# Nanobody design against a bacterial GrpB family protein

The target is a GrpB family protein from bacteria: MAELFHLRDVPRAQLDAERDRVLARLRSALPPAADAREVGSTAIPTLPGKGDLDLLVRAPAPAFDATRAALDALFPRDPQQLSCADYQGYRVPSPLGLDIAIQLTVLDGRWDDFLPFLDALRTDPDLLARYAALKRAWDGRPMDAYREAKAAFIRAALAAQRARRSADQRPSRSRRSPQTGPSSAAST

The starting nanobody, numbered sequentially along its chain: QVQLQESGGGLVQAGDSLRLSCAASGRTDSIYLMGWFRQAPGKEREFVAGIQWSDGIAHYADFVKGRFTISRDNVKNTVYLQMNSLKPEDTAVYYCAATLNGLGPPKFRDSGYWGQGTQVTVSS

In silico complex, binder last:
């Protein structure tokens, strides 16, 4: 098992040019309800990665089949990826030789978890720093072990996010108030 | 680590059936989805069927057209692929794959575990 994980330094201008080209084509061809955006490591410019460009297309359930048909007309399906009623992967040819993928999923469906993790990376500098450090620590090391470490990191981050959501769903508590000493319901 | 072992391949004639098995061992509590891919000579590996580990929901590639059925045995940590009405174009090495619950849809190529494969040959 000789496959190794390698970070790559793809010029930002090349990533941006290919992202913009493909997103423009998607936005002109897809149903208006579909959302298309850059995701993955390249969506955060300071985050290291393999230099692959990942795009996410989210469609509400009623628009999924029409969105898939539009994508089928534009790009080849990725035969090496899951294919089912609520997900389809695509490969996008790149004149610059970049590895470009589109992932089509149902909005708020079972696969629609990537954006909460991306938002967490964007708003939590400590989480971002730890994730970047993980990727740098595995550069040049076995891919299978990297996959294990990456999956464990992501799972822990998503579990912590779910735990915070569950805690926030408890019944309303008194807000803190500066006036009542031991507890305050008026504080924001 | 997850380890996967396929079995059940062989040589059959067109119209025959085969049942493939894949036993998972090691850290199987992290598996989210298991399934089958195949690779014919000179072609890229392609998705055949997958099953969600927790609830048993199955997914199939379009070319299967109801000829194959994926199932699982939670006690044995095993998935099966029942292949009926086999055609010469089904000739390939069949690989078992598993993926971990991660960010977004699983990308087997970059984040999956793979078995060593089992040969299925369908003669006309």
């Amino acid at each position: 098992m000789a496959e190794l994980f390698h970070l790559r330094d793809v010029p930002r201008a090349q990533l941006d040019a290919e992202r913009d080209r493909v997103l423009a084509r998607l936005r002109s061809a897809l149903p208006p309800a579909a959302d298309a955006r850059e995701v993955g490591s390249t969506a955060i410019p300071t985050l290291p990665g393999k230099g692959d460009l990942d795009l996410l297309v989210r469609a509400p359930a009623p628009a999924f089949d029409a969105t898939r048909a539009a994508l089928d007309a534009l790009f080849p399906r990725d035969p090496q990826q899951l294919s089912c009623a609520d997900y389809q992967g695509y490969r996008v040819p790149s004149p610059l030789g970049l590895d470009i993928a589109i992932q089509l999923t149902v909005l708020d469906g079972r696969w629609d978890d990537f954006l909460p993790f991306l938002d967490a990376l964007r708003t939590d500098p400590d989480l971002l720093a730890r994730y970047a450090a993980l990727k740098r620590a595995w550069d040049g090391r076995p891919m299978d072990a990297y996959r294990e470490a990456k999956a464990a990191f992501i799972r822990a981050a998503l579990a912590a996010q779910r735990a915070r959501r569950s805690a926030d769903q408890r019944p309303s508590r008194s807000r803190r108030s500066p006036q009542t000493g031991p507890s305050s319901a008026a504080s924001t | 680590q997850v380890q996967l072992q396929e079995s059940g391949g062989g040589l059959v004639q067109a119209g025959d059936s085969l049942r493939l098995s894949c036993a998972a061992s090691g850290r199987t509590d992290s598996i989210y989805l298991m399934g089958w891919f195949r690779q014919a000579p000179g072609k890229e590996r392609e998705f055949v069927a997958g099953i969600q580990w927790s609830d048993g929901i199955a997914h199939y590639a379009d070319f299967v057209k109801g000829r194959f059925t994926i199932s699982r045995d939670n006690v044995k940590n095993t998935v099966y692929l029942q292949m009926n009405s086999l055609k010469p174009e089904d000739t390939a090495v069949y690989y078992c794959a598993a993926t971990l619950n991660g960010l977004g849809p699983p990308k087997f190529r970059d984040s999956g575990y793979w078995g060593q494969g089992t040969q299925v040959t369908v003669s006309s």

All structures and binding outcomes here are computed predictions, not measurements.

## The CDR loops around the target's Arg155, Leu82 and Arg110

Arginine in place of Ser30, in the binder's CDR1, comes out level with the starting design in the prediction. The serine only grazes the target's Arg155, and arginine brings a like charge near it. Backbone hydrogen bonds involving the target's Glu148 and Arg147 also drop out, at no evident net cost. The starting design remains the baseline.

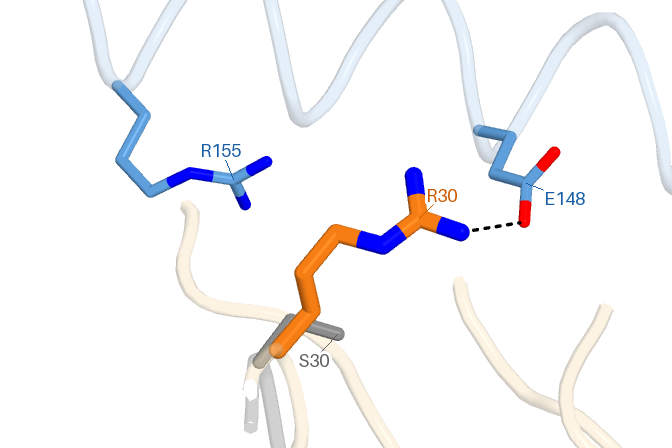
Arginine (orange) in place of Ser30 (gray), with the target's Glu148 and Arg155 in blue. These views use one predicted model apiece and draw its polar contacts as dashes; a bond that most other predictions lack is treated as absent in the text.

Phenylalanine in place of Gly102, in CDR3, also leaves the prediction about even. The glycine has no lasting contact, whereas the ring rests on the target's Ala151. The binder's Gly112 loses its backbone hydrogen bond to the target's Arg147, which may offset that gain. The substitution is not kept.

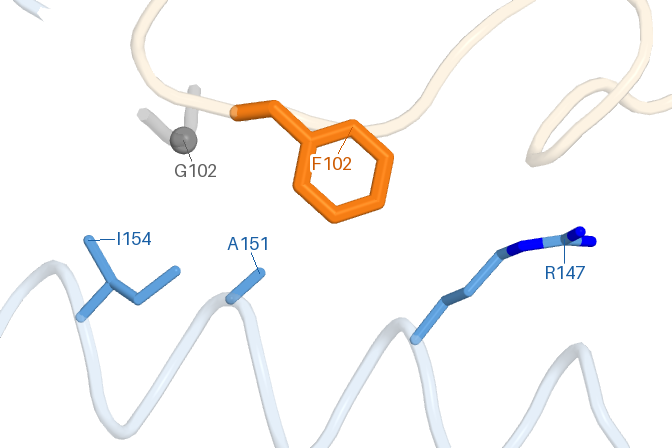
Phenylalanine in place of Gly102, near the target's Arg147, Ala151 and Ile154.

With aspartate in place of Leu33, in CDR1, the variant comes out behind in the prediction. The leucine lies against the target's Leu82, but the variant cannot be placed on the target with confidence, so its contacts are unknown. A charged group is plausibly a poor partner for that nonpolar side chain.

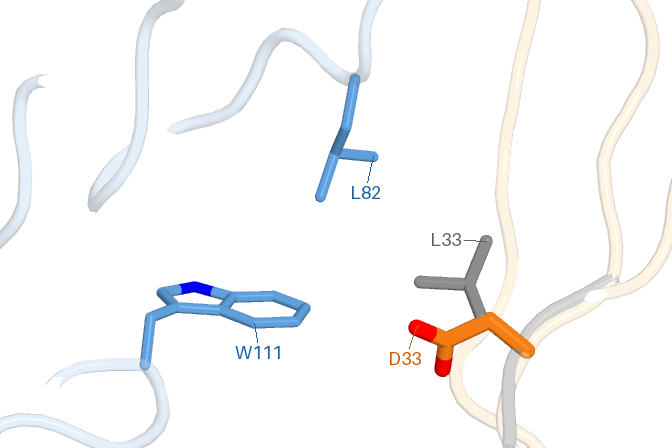
Aspartate in place of Leu33, overlaid on the earlier pose beside the target's Leu82 and Trp111.

Serine in place of Ile57, in CDR2, comes out ahead in the prediction and becomes the baseline. Both residues only brush the target's Arg110, so local contacts do not explain the gain, although a small polar group should suit a charged neighbor. In CDR3, Asn101 gains a backbone hydrogen bond to the target's Arg155, and Leu103 trades the target's Phe117 and Ile154 for Lys150 and Ala151.

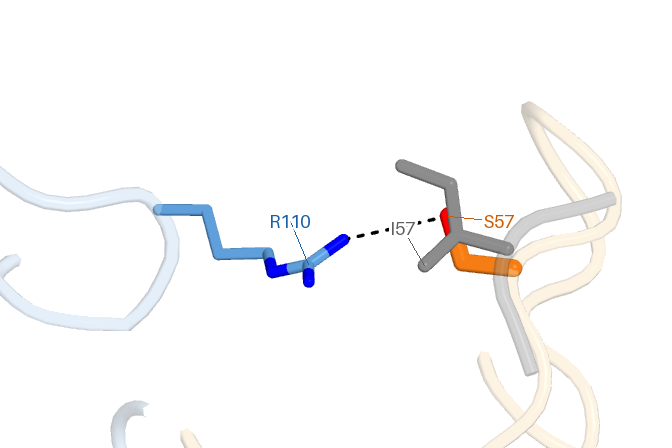
Serine in place of Ile57, beside the target's Arg110.

## CDR3 at the target's Asp113 and the helix around Ala151

Histidine in place of Gly104 moves the design ahead in the prediction and is carried forward. The glycine scarcely reaches the target's Asp113, while histidine both lies against it and forms a hydrogen bond with it. A ring that can donate to a carboxylate probably makes good use of this space. Nearby, the binder's Pro106 gains the target's Tyr87, and Pro105 loses the target's Trp111.

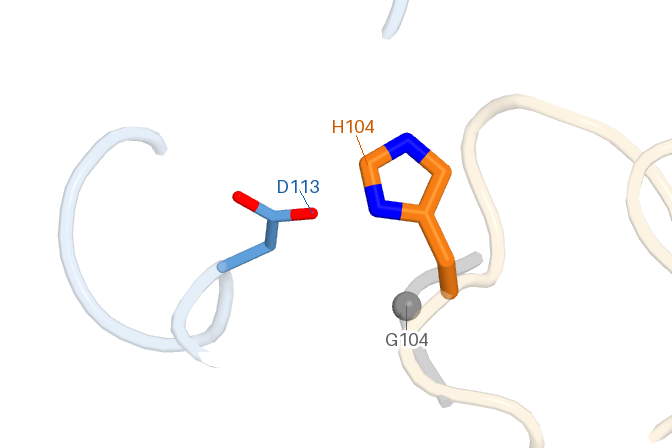
Histidine in place of Gly104, beside the target's Asp113.

Threonine in place of Leu100, also in CDR3, falls far behind in the prediction. Leucine covers the target's Glu148 and Ala151, whereas the shorter threonine makes only glancing contact with Ala151 and Arg155, suggesting too little reach. In CDR2, Gln52 and Asp55 also lose their hydrogen bond and salt bridge to the target's Arg110.

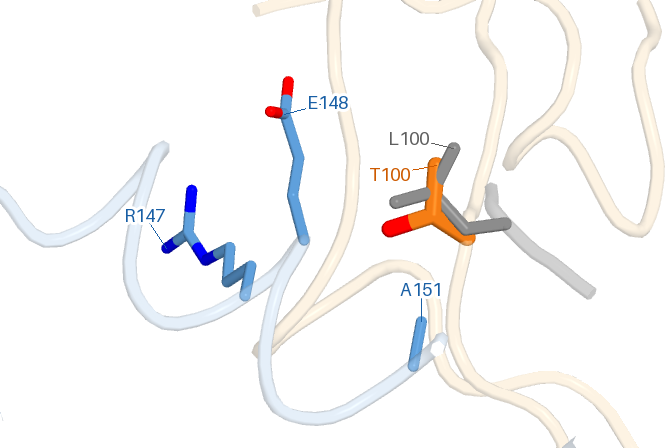
Threonine in place of Leu100, near the target's Arg147, Glu148 and Ala151.

The variant with phenylalanine in place of Leu100 likewise comes out far behind in the prediction. The ring keeps contact with the target's Glu148 but gives up Ala151, and the binder's Tyr113 loses its hydrogen bond to the backbone of the target's Asp144. Nonpolar character alone seems insufficient without leucine's branched shape.

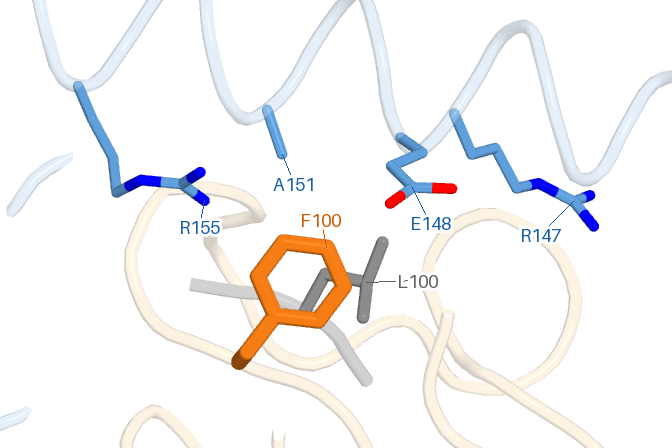
Phenylalanine in place of Leu100, near the target's Glu148, Ala151 and Arg155.

Phenylalanine in place of Leu103 puts the design far behind the baseline in the prediction. Leucine sits against the target's Arg147, Lys150 and Ala151, and the ring loses Arg147. The binder's Asn101 also stops resting on the target's Arg155. Despite some new contacts elsewhere, a rigid ring appears to fit this helix less well.

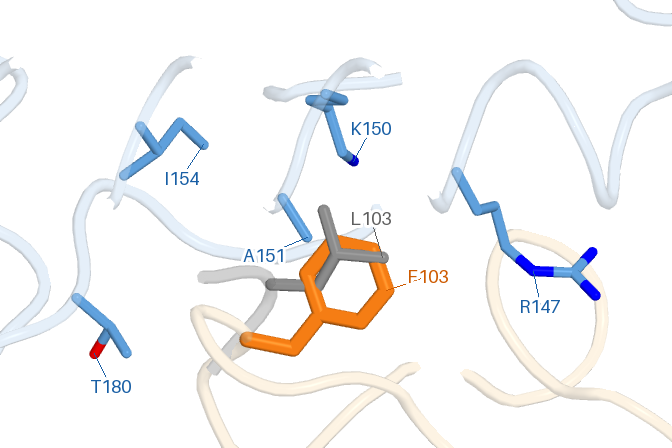
Phenylalanine in place of Leu103, near the target's Arg147, Lys150 and Ala151.

With glutamate in place of Leu100, the variant is far behind in the prediction. Leucine's packing on the target's Glu148 and Ala151 gives way to a negative charge close to Glu148. Repulsion probably compounds the lost fit, and a new salt bridge from the binder's Asp110 to the target's Arg147 does not compensate.

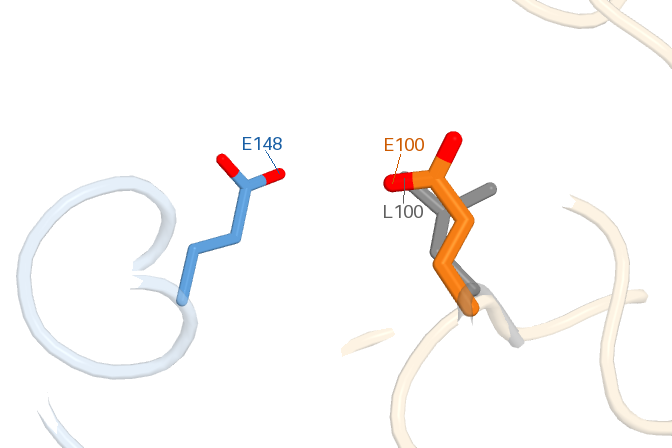
Glutamate in place of Leu100 beside the target's Glu148, with the earlier binder overlaid on the new pose.

Tyrosine in place of Leu100 also lands far behind in the prediction. Like phenylalanine, it meets the target's Glu148 but not Ala151, and the binder's Asp55 loses its salt bridge to the target's Arg110. Each of these replacements for Leu100 gives up close contact with Ala151, a likely shared cause.

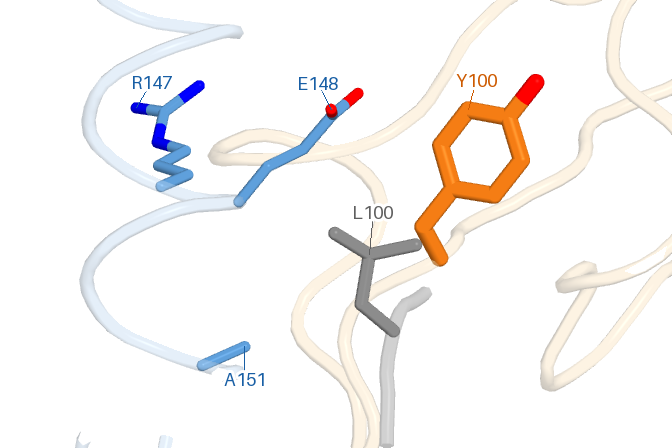
Tyrosine in place of Leu100, near the target's Arg147, Glu148 and Ala151.

Histidine in place of Gly102 comes out far behind in the prediction. In this baseline, glycine skims the target's Ala151, Ile154 and Arg155. Histidine forms a hydrogen bond to Arg155 and a backbone hydrogen bond to Ser184 in the target's tail. The likely cost lies elsewhere: the binder's Leu100, Asn101 and Asp55 lose, respectively, their packing on Ala151, backbone bond to Arg155 and salt bridge to Arg110.

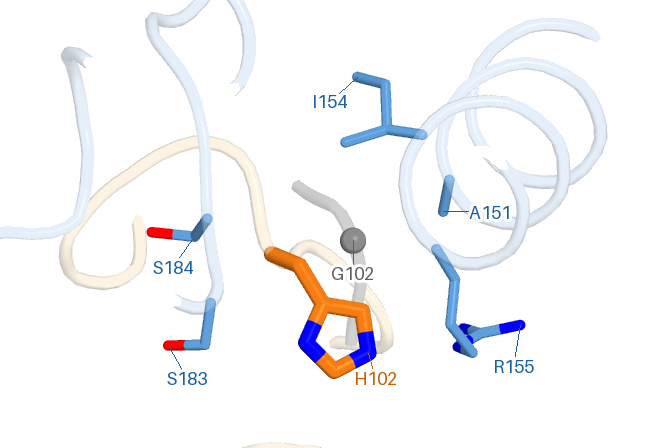
Histidine in place of Gly102, near the target's Ala151, Arg155 and Ser184.

Tyrosine in place of Leu103 leaves the design far behind in the prediction. It hydrogen-bonds to the target's Lys150 and rests on Lys150 and the terminal Thr188, but abandons leucine's contacts with Arg147 and Ala151. The binder's Asp55 salt bridge is lost too. As with phenylalanine, the ring seems unable to reproduce leucine's fit.

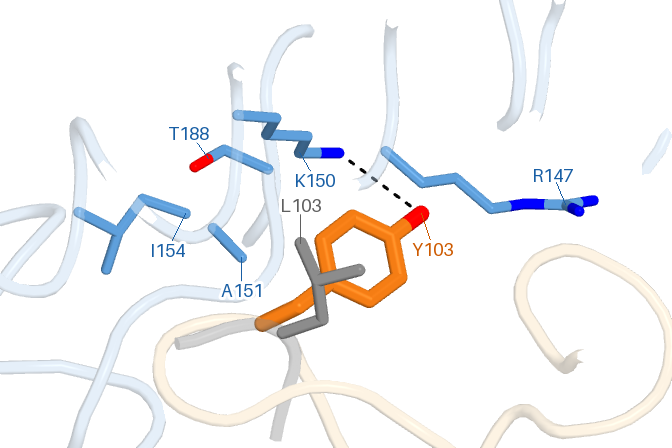
Tyrosine in place of Leu103, near the target's Arg147, Lys150, Ala151 and Thr188.

Arginine in place of Gly102 ends up far behind in the prediction. The pose shifts, and glycine's light contact with the target's helix becomes a marginal one with its Asp113. The binder's Leu100 leaves the target's Ala151, and Gln52 and Asp55 lose their bonds to the target's Arg110. Because phenylalanine was tolerated here, though on an earlier baseline, bulk alone may not be the problem; both polar substitutions seem to unsettle existing contacts.

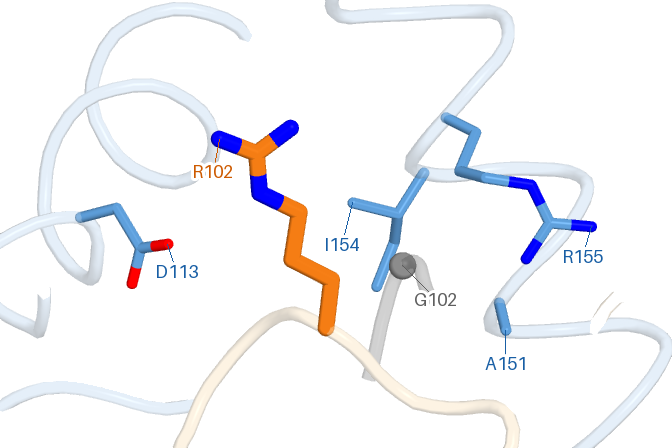
Arginine in place of Gly102, with the target's Asp113, Ala151, Ile154 and Arg155.

## CDR1 and CDR3 at the target's Leu82 and Trp111

Phenylalanine in place of Tyr32, in CDR1, comes out level in the prediction. Either ring lies against the target's Trp111, so the hydroxyl appears to contribute little. The baseline keeps tyrosine.

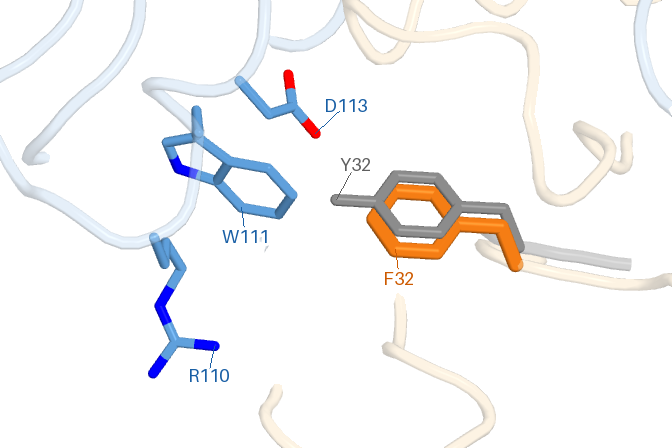
Phenylalanine in place of Tyr32, near the target's Arg110, Trp111 and Asp113.

Glycine in place of Pro106, in CDR3, comes out ahead in the prediction and joins the baseline. Proline rests on the target's Leu82, Tyr87 and Trp111, while glycine instead forms a hydrogen bond with Leu82, backbone to backbone. Glycine has the amide hydrogen that proline lacks and more freedom to bend, either of which may permit this bond. Its neighbors take up the vacated surfaces: the binder's His104 meets Tyr87 and bonds to the backbone of Trp111, and Pro105 regains Trp111.

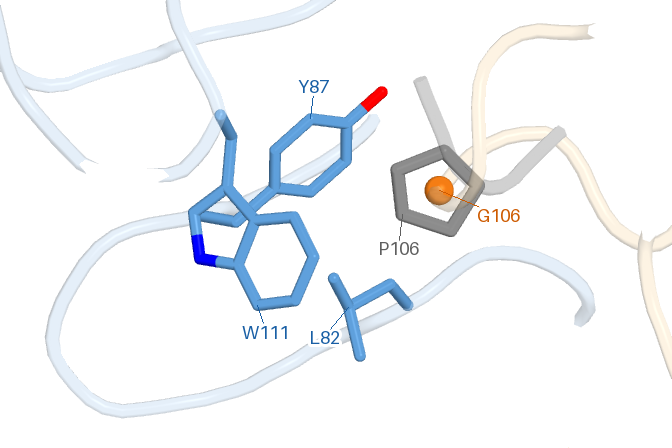
Glycine in place of Pro106, near the target's Leu82, Tyr87 and Trp111.

With lysine in place of Leu33, the variant drops far behind in the prediction. Leucine now touches both Leu82 and Trp111 on the target, and lysine keeps only Trp111. The binder's Gln52, Asp55 and Ser57 all lose their bonds to the target's Arg110. Together with the aspartate variant, this suggests that charge of either sign is unsuited to this nonpolar patch.

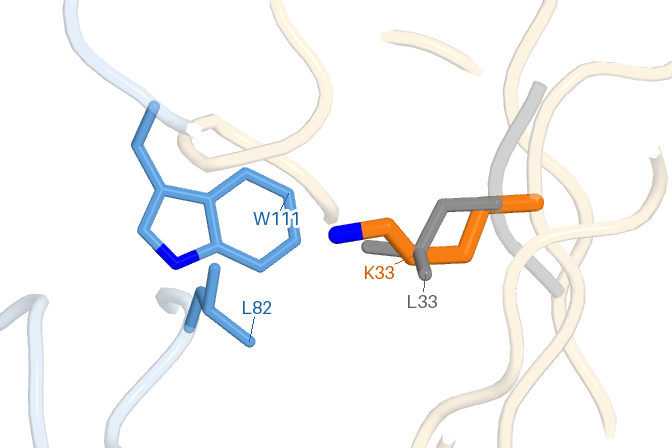
Lysine in place of Leu33, beside the target's Leu82 and Trp111.

## The complete interface

The best design carries serine in place of Ile57, histidine in place of Gly104 and glycine in place of Pro106. It comes out far ahead of the start in the prediction, with a confidently modelled interface.

Its sequence is: QVQLQESGGGLVQAGDSLRLSCAASGRTDSIYLMGWFRQAPGKEREFVAGIQWSDGSAHYADFVKGRFTISRDNVKNTVYLQMNSLKPEDTAVYYCAATLNGLHPGKFRDSGYWGQGTQVTVSS

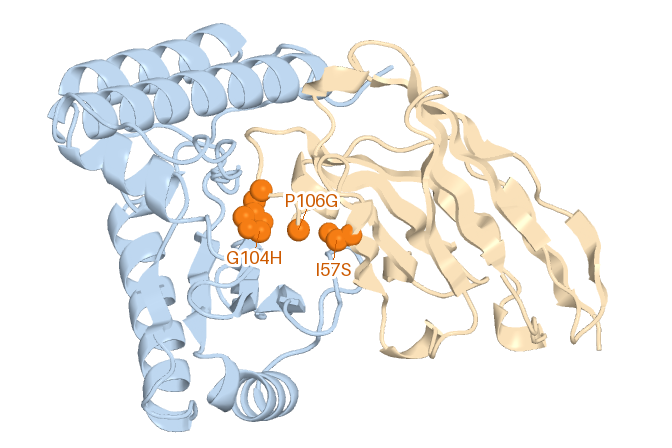
The final complex, with the target in pale blue, the binder in pale orange and the substituted side chains as orange spheres.

On the target's helix around Ala151, the predictions favor leucine at binder positions 100 and 103. They also favor leucine at 33, against the target's Leu82 and Trp111, and accept either tyrosine or phenylalanine at 32. In CDR3, they prefer histidine at 104 for bonding to the target's Asp113, and glycine at 106 for backbone pairing with Leu82.

Around the target's Arg110, the favored arrangement is polar and acidic: Gln52, Asp55 and Ser57 of the binder. Its bonds often disappear in variants that fall far behind. Other modelled anchors, not tested by substitution, include salt bridges from the binder's Glu44, Lys107 and Arg109 to the target's Arg91, Asp54 and Asp78/Asp99, respectively, and backbone pairing with the target's Pro79 and Gln80.

The predictions argue against charge at binder position 33, aromatic rings at 100 or 103, threonine or glutamate at 100, and histidine or arginine at 102. They favor preserving the leucines' close fit over trading it for a new hydrogen bond.